Sequence edits in a minibinder against a DUF3515 domain-containing protein

Target, a DUF3515 domain-containing protein: MNFFRHRPRLATGLPALALLLAVSGCSSADDSAHAAVPTPDAKVTDLCRNLHKRLPDTVDGHGRNDPSPRSELTAGWGDPAIILRCGVERPALMDDPQALPVKVNGVGWAYEKRDDGTQVLTTTLRVAYVEVTLPKELAAEGASPLVDFADPVKKAIPEGIAD

Starting minibinder: MIVKVNGIEYEVEVVDEDLSFEEVLDEYKSTAEDSSSFTLVIYFYTPKSKKWVFIEIFPNFLR

Structure prediction before any mutation:
Amino acid sequence: MNFFRHRPRLATGLPALALLLAVSGCSSADDSAHAAVPTPDAKVTDLCRNLHKRLPDTVDGHGRNDPSPRSELTAGWGDPAIILRCGVERPALMDDPQALPVKVNGVGWAYEKRDDGTQVLTTTLRVAYVEVTLPKELAAEGASPLVDFADPVKKAIPEGIAD
Amino acid sequence: MIVKVNGIEYEVEVVDEDLSFEEVLDEYKSTAEDSSSFTLVIYFYTPKSKKWVFIEIFPNFLR
Repeated sequence: MNFFRHRPRLATGLPALALLLAVSGCSSADDSAHAAVPTPDAKVTDLCRNLHKRLPDTVDGHGRNDPSPRSELTAGWGDPAIILRCGVERPALMDDPQALPVKVNGVGWAYEKRDDGTQVLTTTLRVAYVEVTLPKELAAEGASPLVDFADPVKKAIPEGIAD
Repeated sequence: MIVKVNGIEYEVEVVDEDLSFEEVLDEYKSTAEDSSSFTLVIYFYTPKSKKWVFIEIFPNFLR
């Protein structure tokens, strides 16, 4: 295992702490559908449609395999599928002061693992929340599958704060 | 190897194997106990996507 450590030039004593938002924690996780379609406002819907147009044919070497119901706000690759959902509500994880974002090729993600081993990644510091779920079978690959989302997200979903 | 991110050049090592999210986050947390001002950087090539992957973990200010 090899890694490289780099210290930022600014020695700030101000770690940004996400406030705990006491939400019921189950916004779109109820899943009677295999990928619930988010219902954001019109602005975020337009951003998500632009993202959809830019999504690659392959992610992590896997071809397209879209979830049901079909939507421009969702997409999928492989079997078991990597699933993208665009325009999800803010996950409670964003309020956890111990959460650390992982930036992959310039796009930041908050990481959470479900009890069944599914890995959930949601964009940080962008005007819309893009959620990617990675099946547990990809756990050893870590952040590698997210490299294919970097350019599409940067081009379609501006940096900022989601409302 | 030299990698340029946002106009800043880093000298990084190429790793031969993937790291799980938990391995990366645990390494950051273990190392950060000594300093809260560092960034962990990992750089490697993924043949599945035919792309170089550049991972950064910053001190805990999400924005």

All structures and binding effects were computed rather than measured, and may be mistaken.

(1) The first candidate carried the binder edits E11Y and S37V; predicted binding was greatly diminished, and the starting design remained the parent. Glu11 had only grazed target Phe4, and Ser37 target Arg7 and Pro8. The candidate could not be placed reliably on the target, and such marginal contacts did not explain the loss.

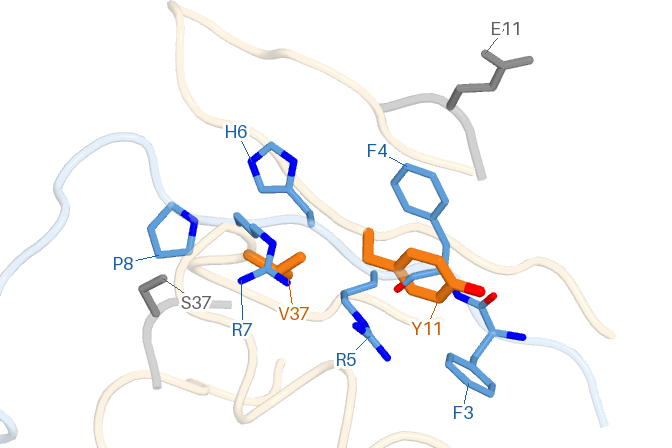
E11Y and S37V laid onto the parent's pose near target Phe4, Arg7 and Pro8, with old side chains gray, new ones orange and target residues blue. Only one of the repeated predictions is pictured each time, with dashes for its possible hydrogen bonds; only those that persist from model to model count as bonds in the text.

(2) The predicted effect of E22L and F38W on binding, judged against the parent, was a reduction, and both were discarded. Glu22, in the binder's helix, had lain against target Tyr111 and formed a salt bridge with target Lys113, while loop residue Phe38 had rested on target Arg5 and Arg7. No dependable pose emerged. Leucine cannot form that salt bridge, although the bulkier tryptophan may also have contributed.

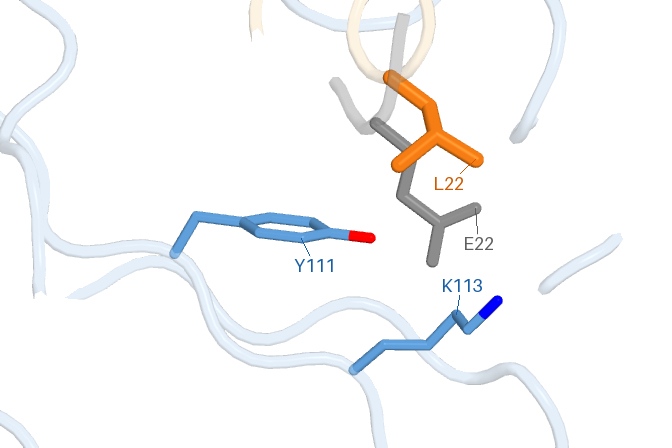
E22L laid onto the parent's pose beside target Tyr111 and Lys113.

(3) The candidate with S49D and F58Y was predicted to associate far less readily than the parent and was dropped. In the parent's loops, Ser49 had hydrogen-bonded to target Asp148 and Phe58 had leaned on target Lys103. The new pose was uncertain, but an aspartate facing Asp148 would plausibly exchange a hydrogen bond for charge repulsion.

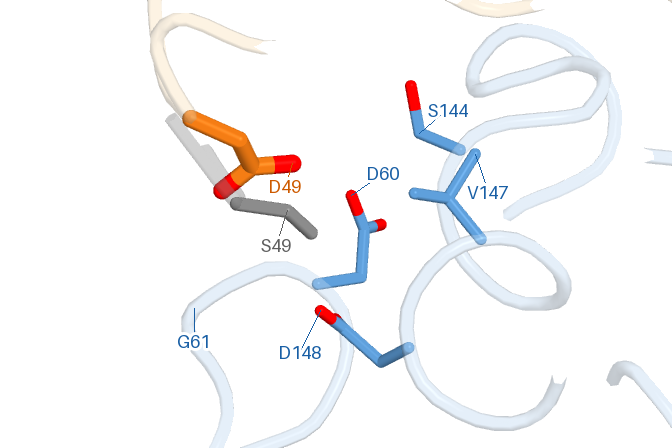
S49D with target Asp60, Ser144, Val147 and Asp148.

(4) With I42T and I57L, the modelled binder held the target far less firmly, and the parent was retained. Ile42, in the third strand, had scarcely reached target Phe3, whereas Ile57, in the fourth, had contacted target Val102. No reliable complex was obtained. A polar threonine may have unsettled the binder's own packing, but the contacts offered no clear cause.

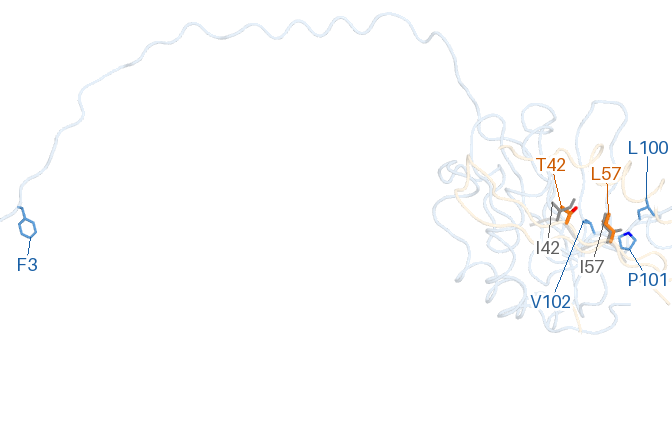
I42T and I57L with target Phe3, Leu100, Pro101 and Val102.

(5) For T31N and K48F, predicted affinity declined from that of the parent, and neither was kept. Helix residue Thr31 had touched target Arg5, and loop residue Lys48 had lain against target Asp60 and Glu141, forming a salt bridge with the latter. Although the candidate's placement was unresolved, an uncharged ring probably suited this acidic patch poorly.

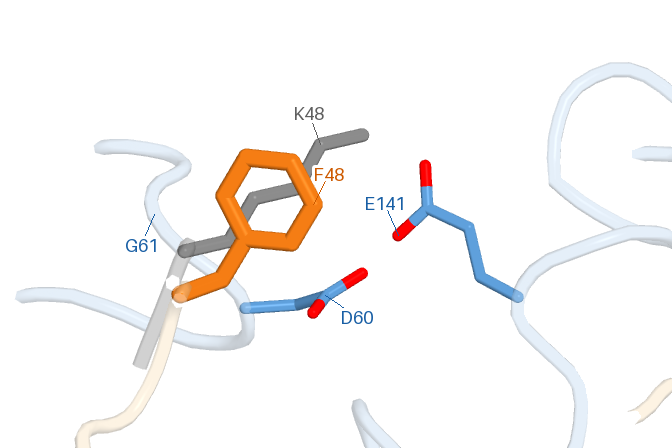
K48F with target Asp60, Gly61 and Glu141.

(6) The next candidate carried L62Y and R63Q; predicted binding was essentially preserved, and the parent stayed. At the binder's C-terminus, Leu62 had contacted target Pro101, and Arg63 had brushed target Leu125 and Ile161. In a shifted pose, Tyr62 met target Leu125 and Gln63 met target Met94, while binder Glu22 lost its packing against target Lys113. These exchanges apparently balanced.

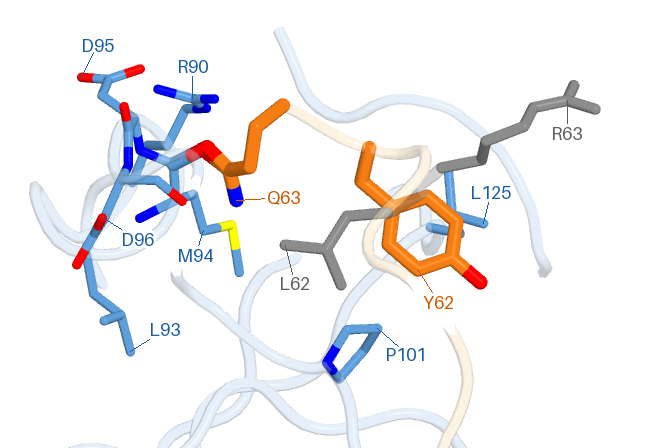
L62Y and R63Q, with the parent laid onto the new pose, near target Met94, Pro101 and Leu125.

(7) The computed effect of F44H and F58L was a large reduction in binding relative to the parent, so both were rejected. Phe44, in the third strand, had covered target Ser144, and Phe58 had lain along target Lys103. No trustworthy pose was found. One or both sites may have needed a large aromatic side chain.

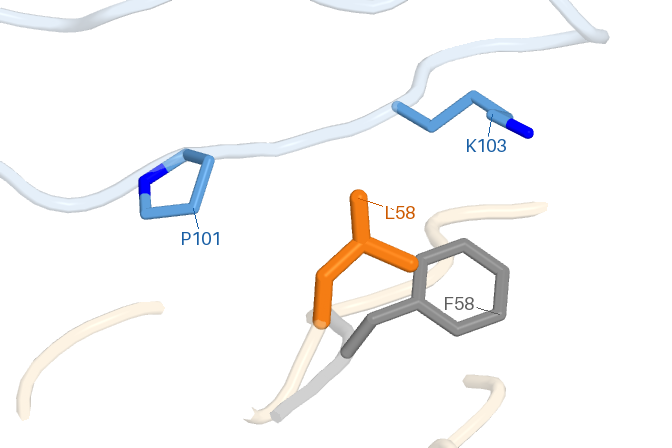
F58L with target Pro101 and Lys103.

(8) The candidate with S35T and L62N was expected to associate about as readily as the parent and was not adopted. Loop residue Ser35 had hydrogen-bonded to target Arg7, and Leu62 had touched target Pro101. Neither replacement kept a stable contact, the pose moved, and binder Glu22 again ceased to pack against target Lys113. These contacts therefore seemed dispensable.

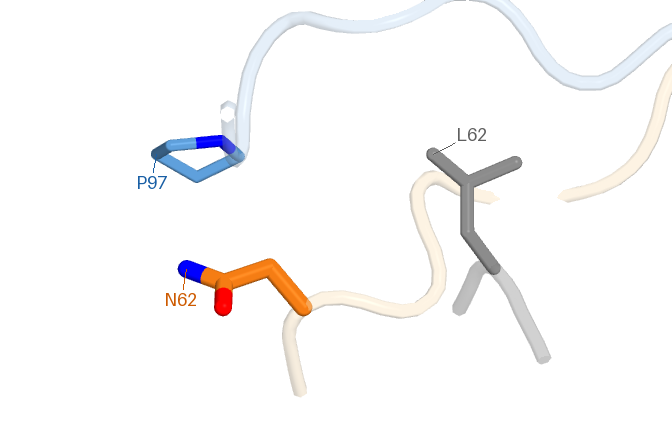
L62N near target Pro97, with the parent laid onto the new pose.

(9) With L25F and I57Y, the binder was predicted to hold the target more firmly, and this candidate became the parent. Helix residue Leu25 had contacted target Leu100, Val102 and Tyr111; Phe25 kept Leu100 and Tyr111, while Tyr57 added Leu100 to the Val102 contact made by Ile57. As the pose shifted, binder Ser20 and Ile55 reached target Ala140 and Val104, respectively, and binder Phe58 gained a backbone hydrogen bond with target Pro101. Binder Phe21, Glu22 and Lys29 lost their respective packing against target Val102, Lys113 and Leu100. The larger rings may have fitted this hydrophobic surface better, though neither edit could be credited alone.

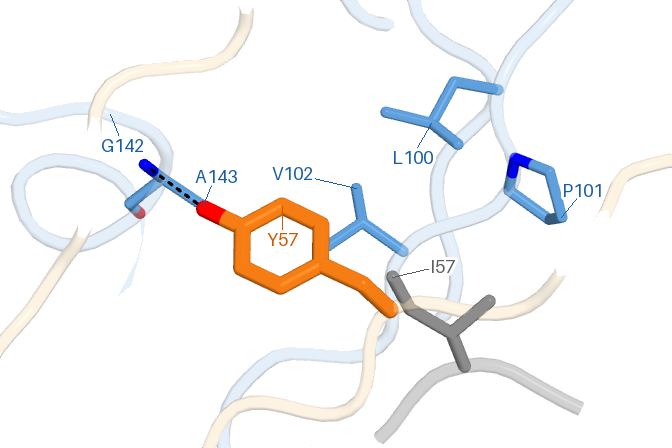
I57Y with target Leu100, Pro101 and Val102.

(10) For V14G and K48R, predicted affinity fell steeply from that of the new parent, which was retained. Val14, in the second strand, had made no lasting target contact, while Lys48 had touched target Asp60 and paired with target Glu141. The candidate lacked a credible pose. Because arginine conserves the charge, destabilization of the strand by glycine was the likelier cause.

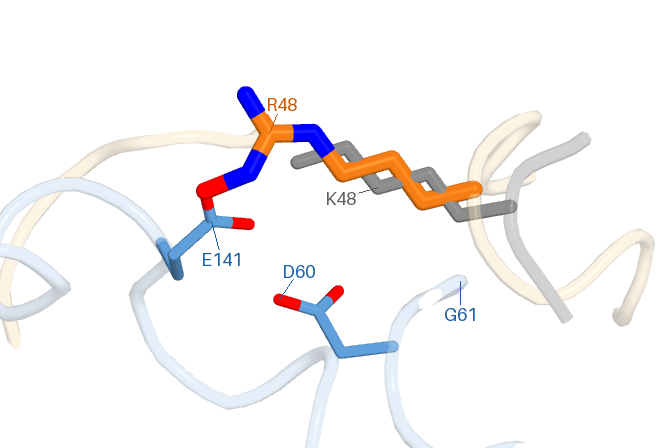
K48R with target Asp60, Gly61 and Glu141.

(11) This candidate carried S20T and F54E; computed binding was greatly diminished, and it was set aside. Loop residue Ser20 had sat against target Ala140, and fourth-strand Phe54 had hydrogen-bonded through its backbone to target Asn105. No secure placement was found. A branched threonine may have crowded position 20, whereas the bonds at position 54 did not directly involve the side chain.

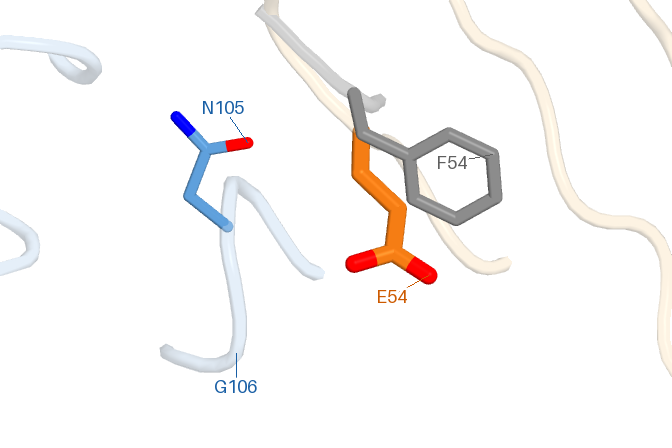
F54E with target Asn105 and Gly106.

(12) The predicted effect of D18V and F58Y was roughly neutral, leaving the parent in place. Loop residue Asp18 had contacted target Glu141 and Ser144, hydrogen-bonding to the Ser144 side chain and the backbone of Ala143 and Ser144; Val18 kept only the Glu141 contact. Tyr58 retained the interactions of Phe58 with target Pro101 and added packing and a hydrogen bond with target Lys103, while binder Lys48 gained a salt bridge to target Asp60. Gains may have offset losses, and the tolerance of Tyr58 here pointed to S49D as the liability in candidate 3.

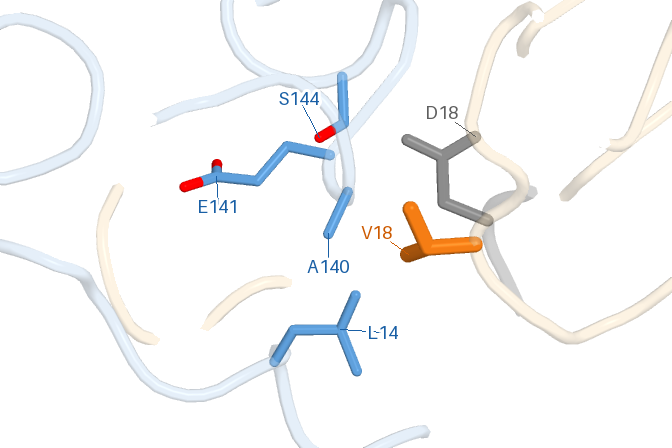
D18V near target Ala140, Glu141 and Ser144, with the parent laid onto the new pose.

(13) The candidate with D18S and F25L was predicted to associate much less readily than the parent and was discarded. Its pose was indeterminate. Serine may have been too short to reproduce the hydrogen bonds of Asp18 to target Ala143 and Ser144, while the return to leucine removed the ring lying on target Leu100 and Tyr111. The two effects could not be separated.

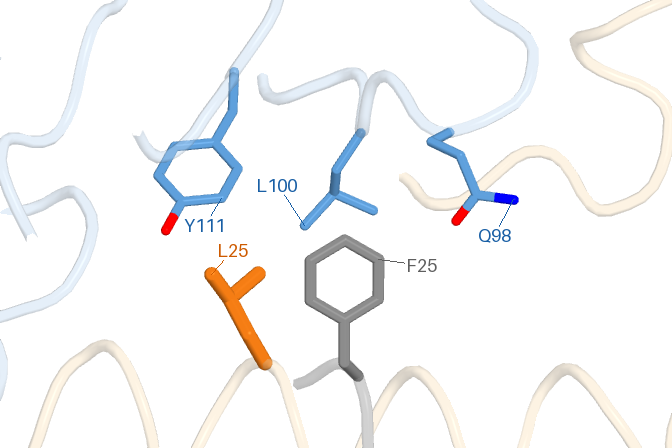
F25L laid onto the parent's pose beside target Gln98, Leu100 and Tyr111.

(14) With D18I and S49T, the modelled binder held the target much less firmly, and neither edit was carried forward. No convincing pose remained. Isoleucine could not supply the hydrogen bonds of Asp18, but valine had been tolerated there alongside F58Y. Suspicion thus also fell on Thr49, whose extra methyl group may have disturbed the hydrogen bond that Ser49 made to target Asp148.

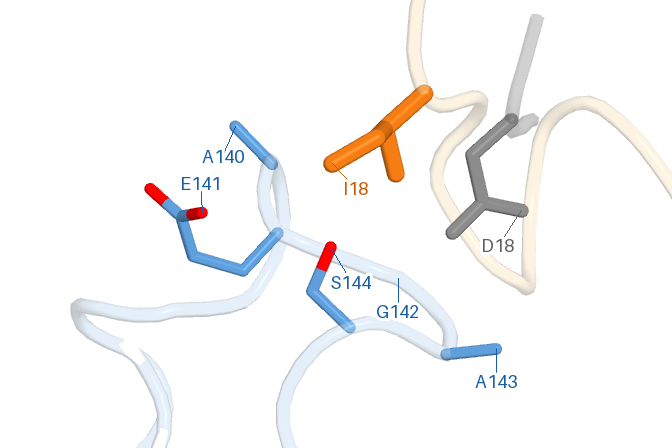
D18I with target Glu141, Ala143 and Ser144.

(15) For F54E and Y57V, predicted affinity improved over that of the parent, and both were carried forward. Glu54 preserved the backbone hydrogen bonds of Phe54 to target Asn105. Whereas Tyr57 had pressed on target Leu100 and Val102, Val57 only skimmed these and Pro101. Binder Ile55 also lost contact with target Val104, and binder Phe58 its backbone bond to target Pro101, so the contacts did not explain the gain. The result did suggest that S20T had been the harmful edit in candidate 11.

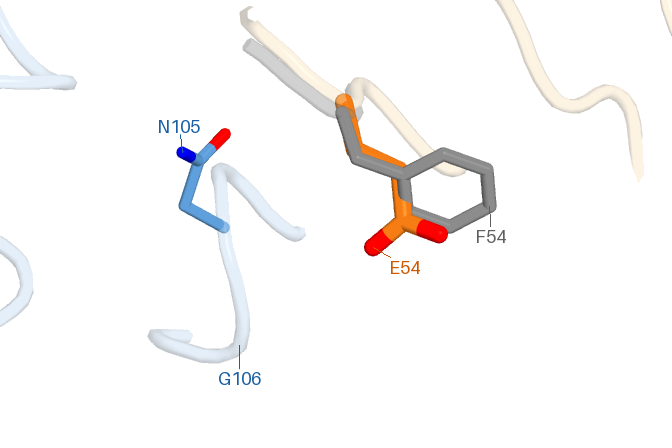
F54E beside target Asn105 and Gly106.

(16) The following candidate carried S20R and K51Y; predicted binding was sharply diminished, and the parent was kept. Ser20 had adjoined target Ala140, and fourth-strand Lys51 had lain across target Val147 while forming a salt bridge with target Asp148. The complex could not be modelled with confidence. Loss of that charge pair, crowding by Arg20, or both may have been responsible.

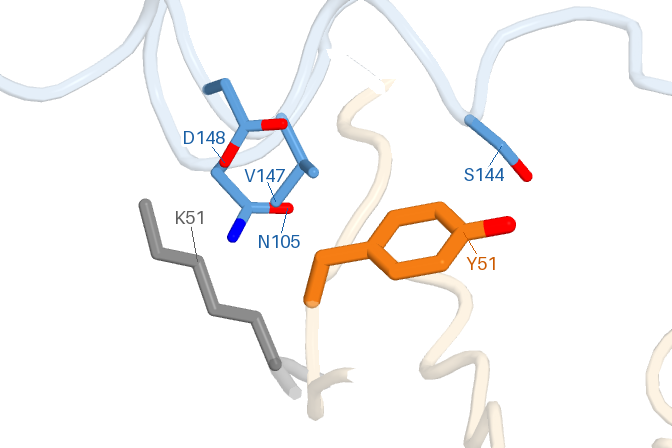
K51Y laid onto the parent's pose near target Asn105, Val147 and Asp148.

(17) The computed effect of S49G and K51E, judged against the parent, was a large reduction in binding, and both were rejected. Ser49 and Lys51 had each engaged target Asp148. Although no reliable pose was available, glycine removed the hydrogen-bonding hydroxyl and glutamate reversed the charge, probably turning attraction into repulsion.

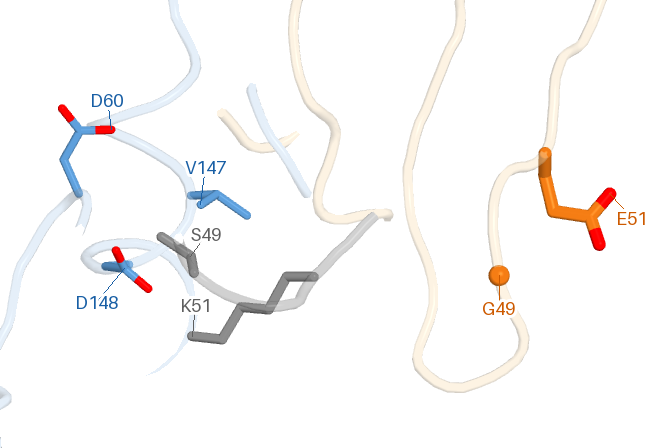
S49G and K51E laid onto the parent's pose near target Asp60, Val147 and Asp148.

(18) The candidate with K48R and W52N was predicted to associate more readily than the parent and replaced it. Lys48 had touched target Asp60 but formed a salt bridge only with target Glu141. Arg48 packed against and paired with both, and added a backbone hydrogen bond with target Gly61. Asn52 kept the backbone bond of Trp52 to target Asn105, and a close approach of like charges between binder Asp18 and target Glu141 disappeared. The broad guanidinium group plausibly suited the two carboxylates, although a contribution from W52N could not be excluded. This result further implicated V14G in candidate 10.

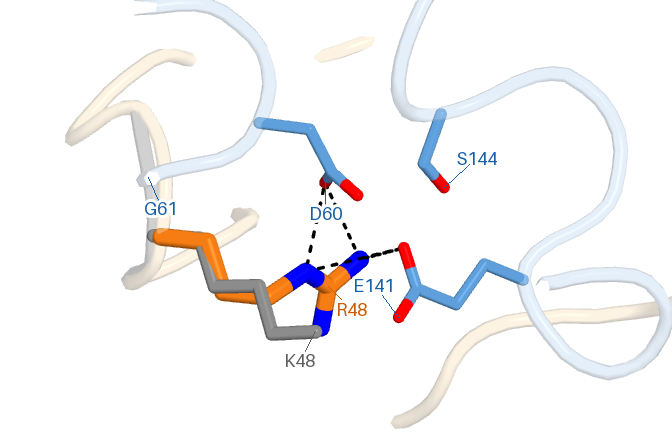
K48R with target Asp60, Gly61, Glu141 and Ser144.

Candidate 18 was the best design overall. It differed from the start by L25F, K48R, W52N, F54E and I57V, and was predicted to bind far better, with a confidently modelled interface.

Final minibinder: MIVKVNGIEYEVEVVDEDLSFEEVFDEYKSTAEDSSSFTLVIYFYTPRSKKNVEIEVFPNFLR

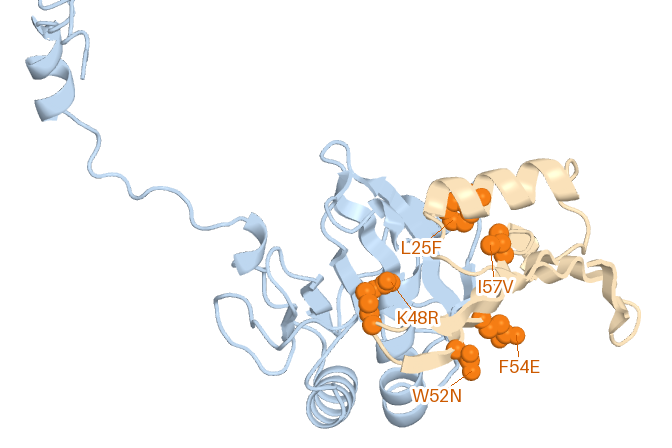
The final complex, with the target pale blue, the binder pale orange and side chains that differ from the start as orange spheres.

The predictions favored a binder that met the target's acidic residues with positive charges and hydrogen-bond donors: arginine at position 48 for target Asp60 and Glu141, and Ser49 and Lys51 for target Asp148. Among the binder's own acidic residues, Glu22 paired with target Lys113 and Asp18 hydrogen-bonded to target Ser144. Aromatic residues on the binder's helix covered hydrophobic surface, with Phe21 on target Tyr111 and Leu121, Phe25 on target Leu100 and Tyr111, and Tyr28 on target Leu100. Large aromatic side chains also appeared suitable at position 44, over target Ser144, and position 58, beside target Pro101 and Lys103.

Binder positions 52, 54 and 56 hydrogen-bonded through the backbone to target Asn105 and Lys103, and neither 52 nor 54 needed a ring. The intervening Val53 and Ile55 supplied aliphatic contacts to target Val147 and Ala143. The initial contacts with the target's N-terminal segment were absent from the final interface. Since edits were always paired, the liabilities remained inferences, but the predictions argued against acidic residues facing target Asp148, loss of charge at binder positions 22, 48 or 51, side chains larger than serine at 20 or 49, and strand edits likely to weaken the binder's fold.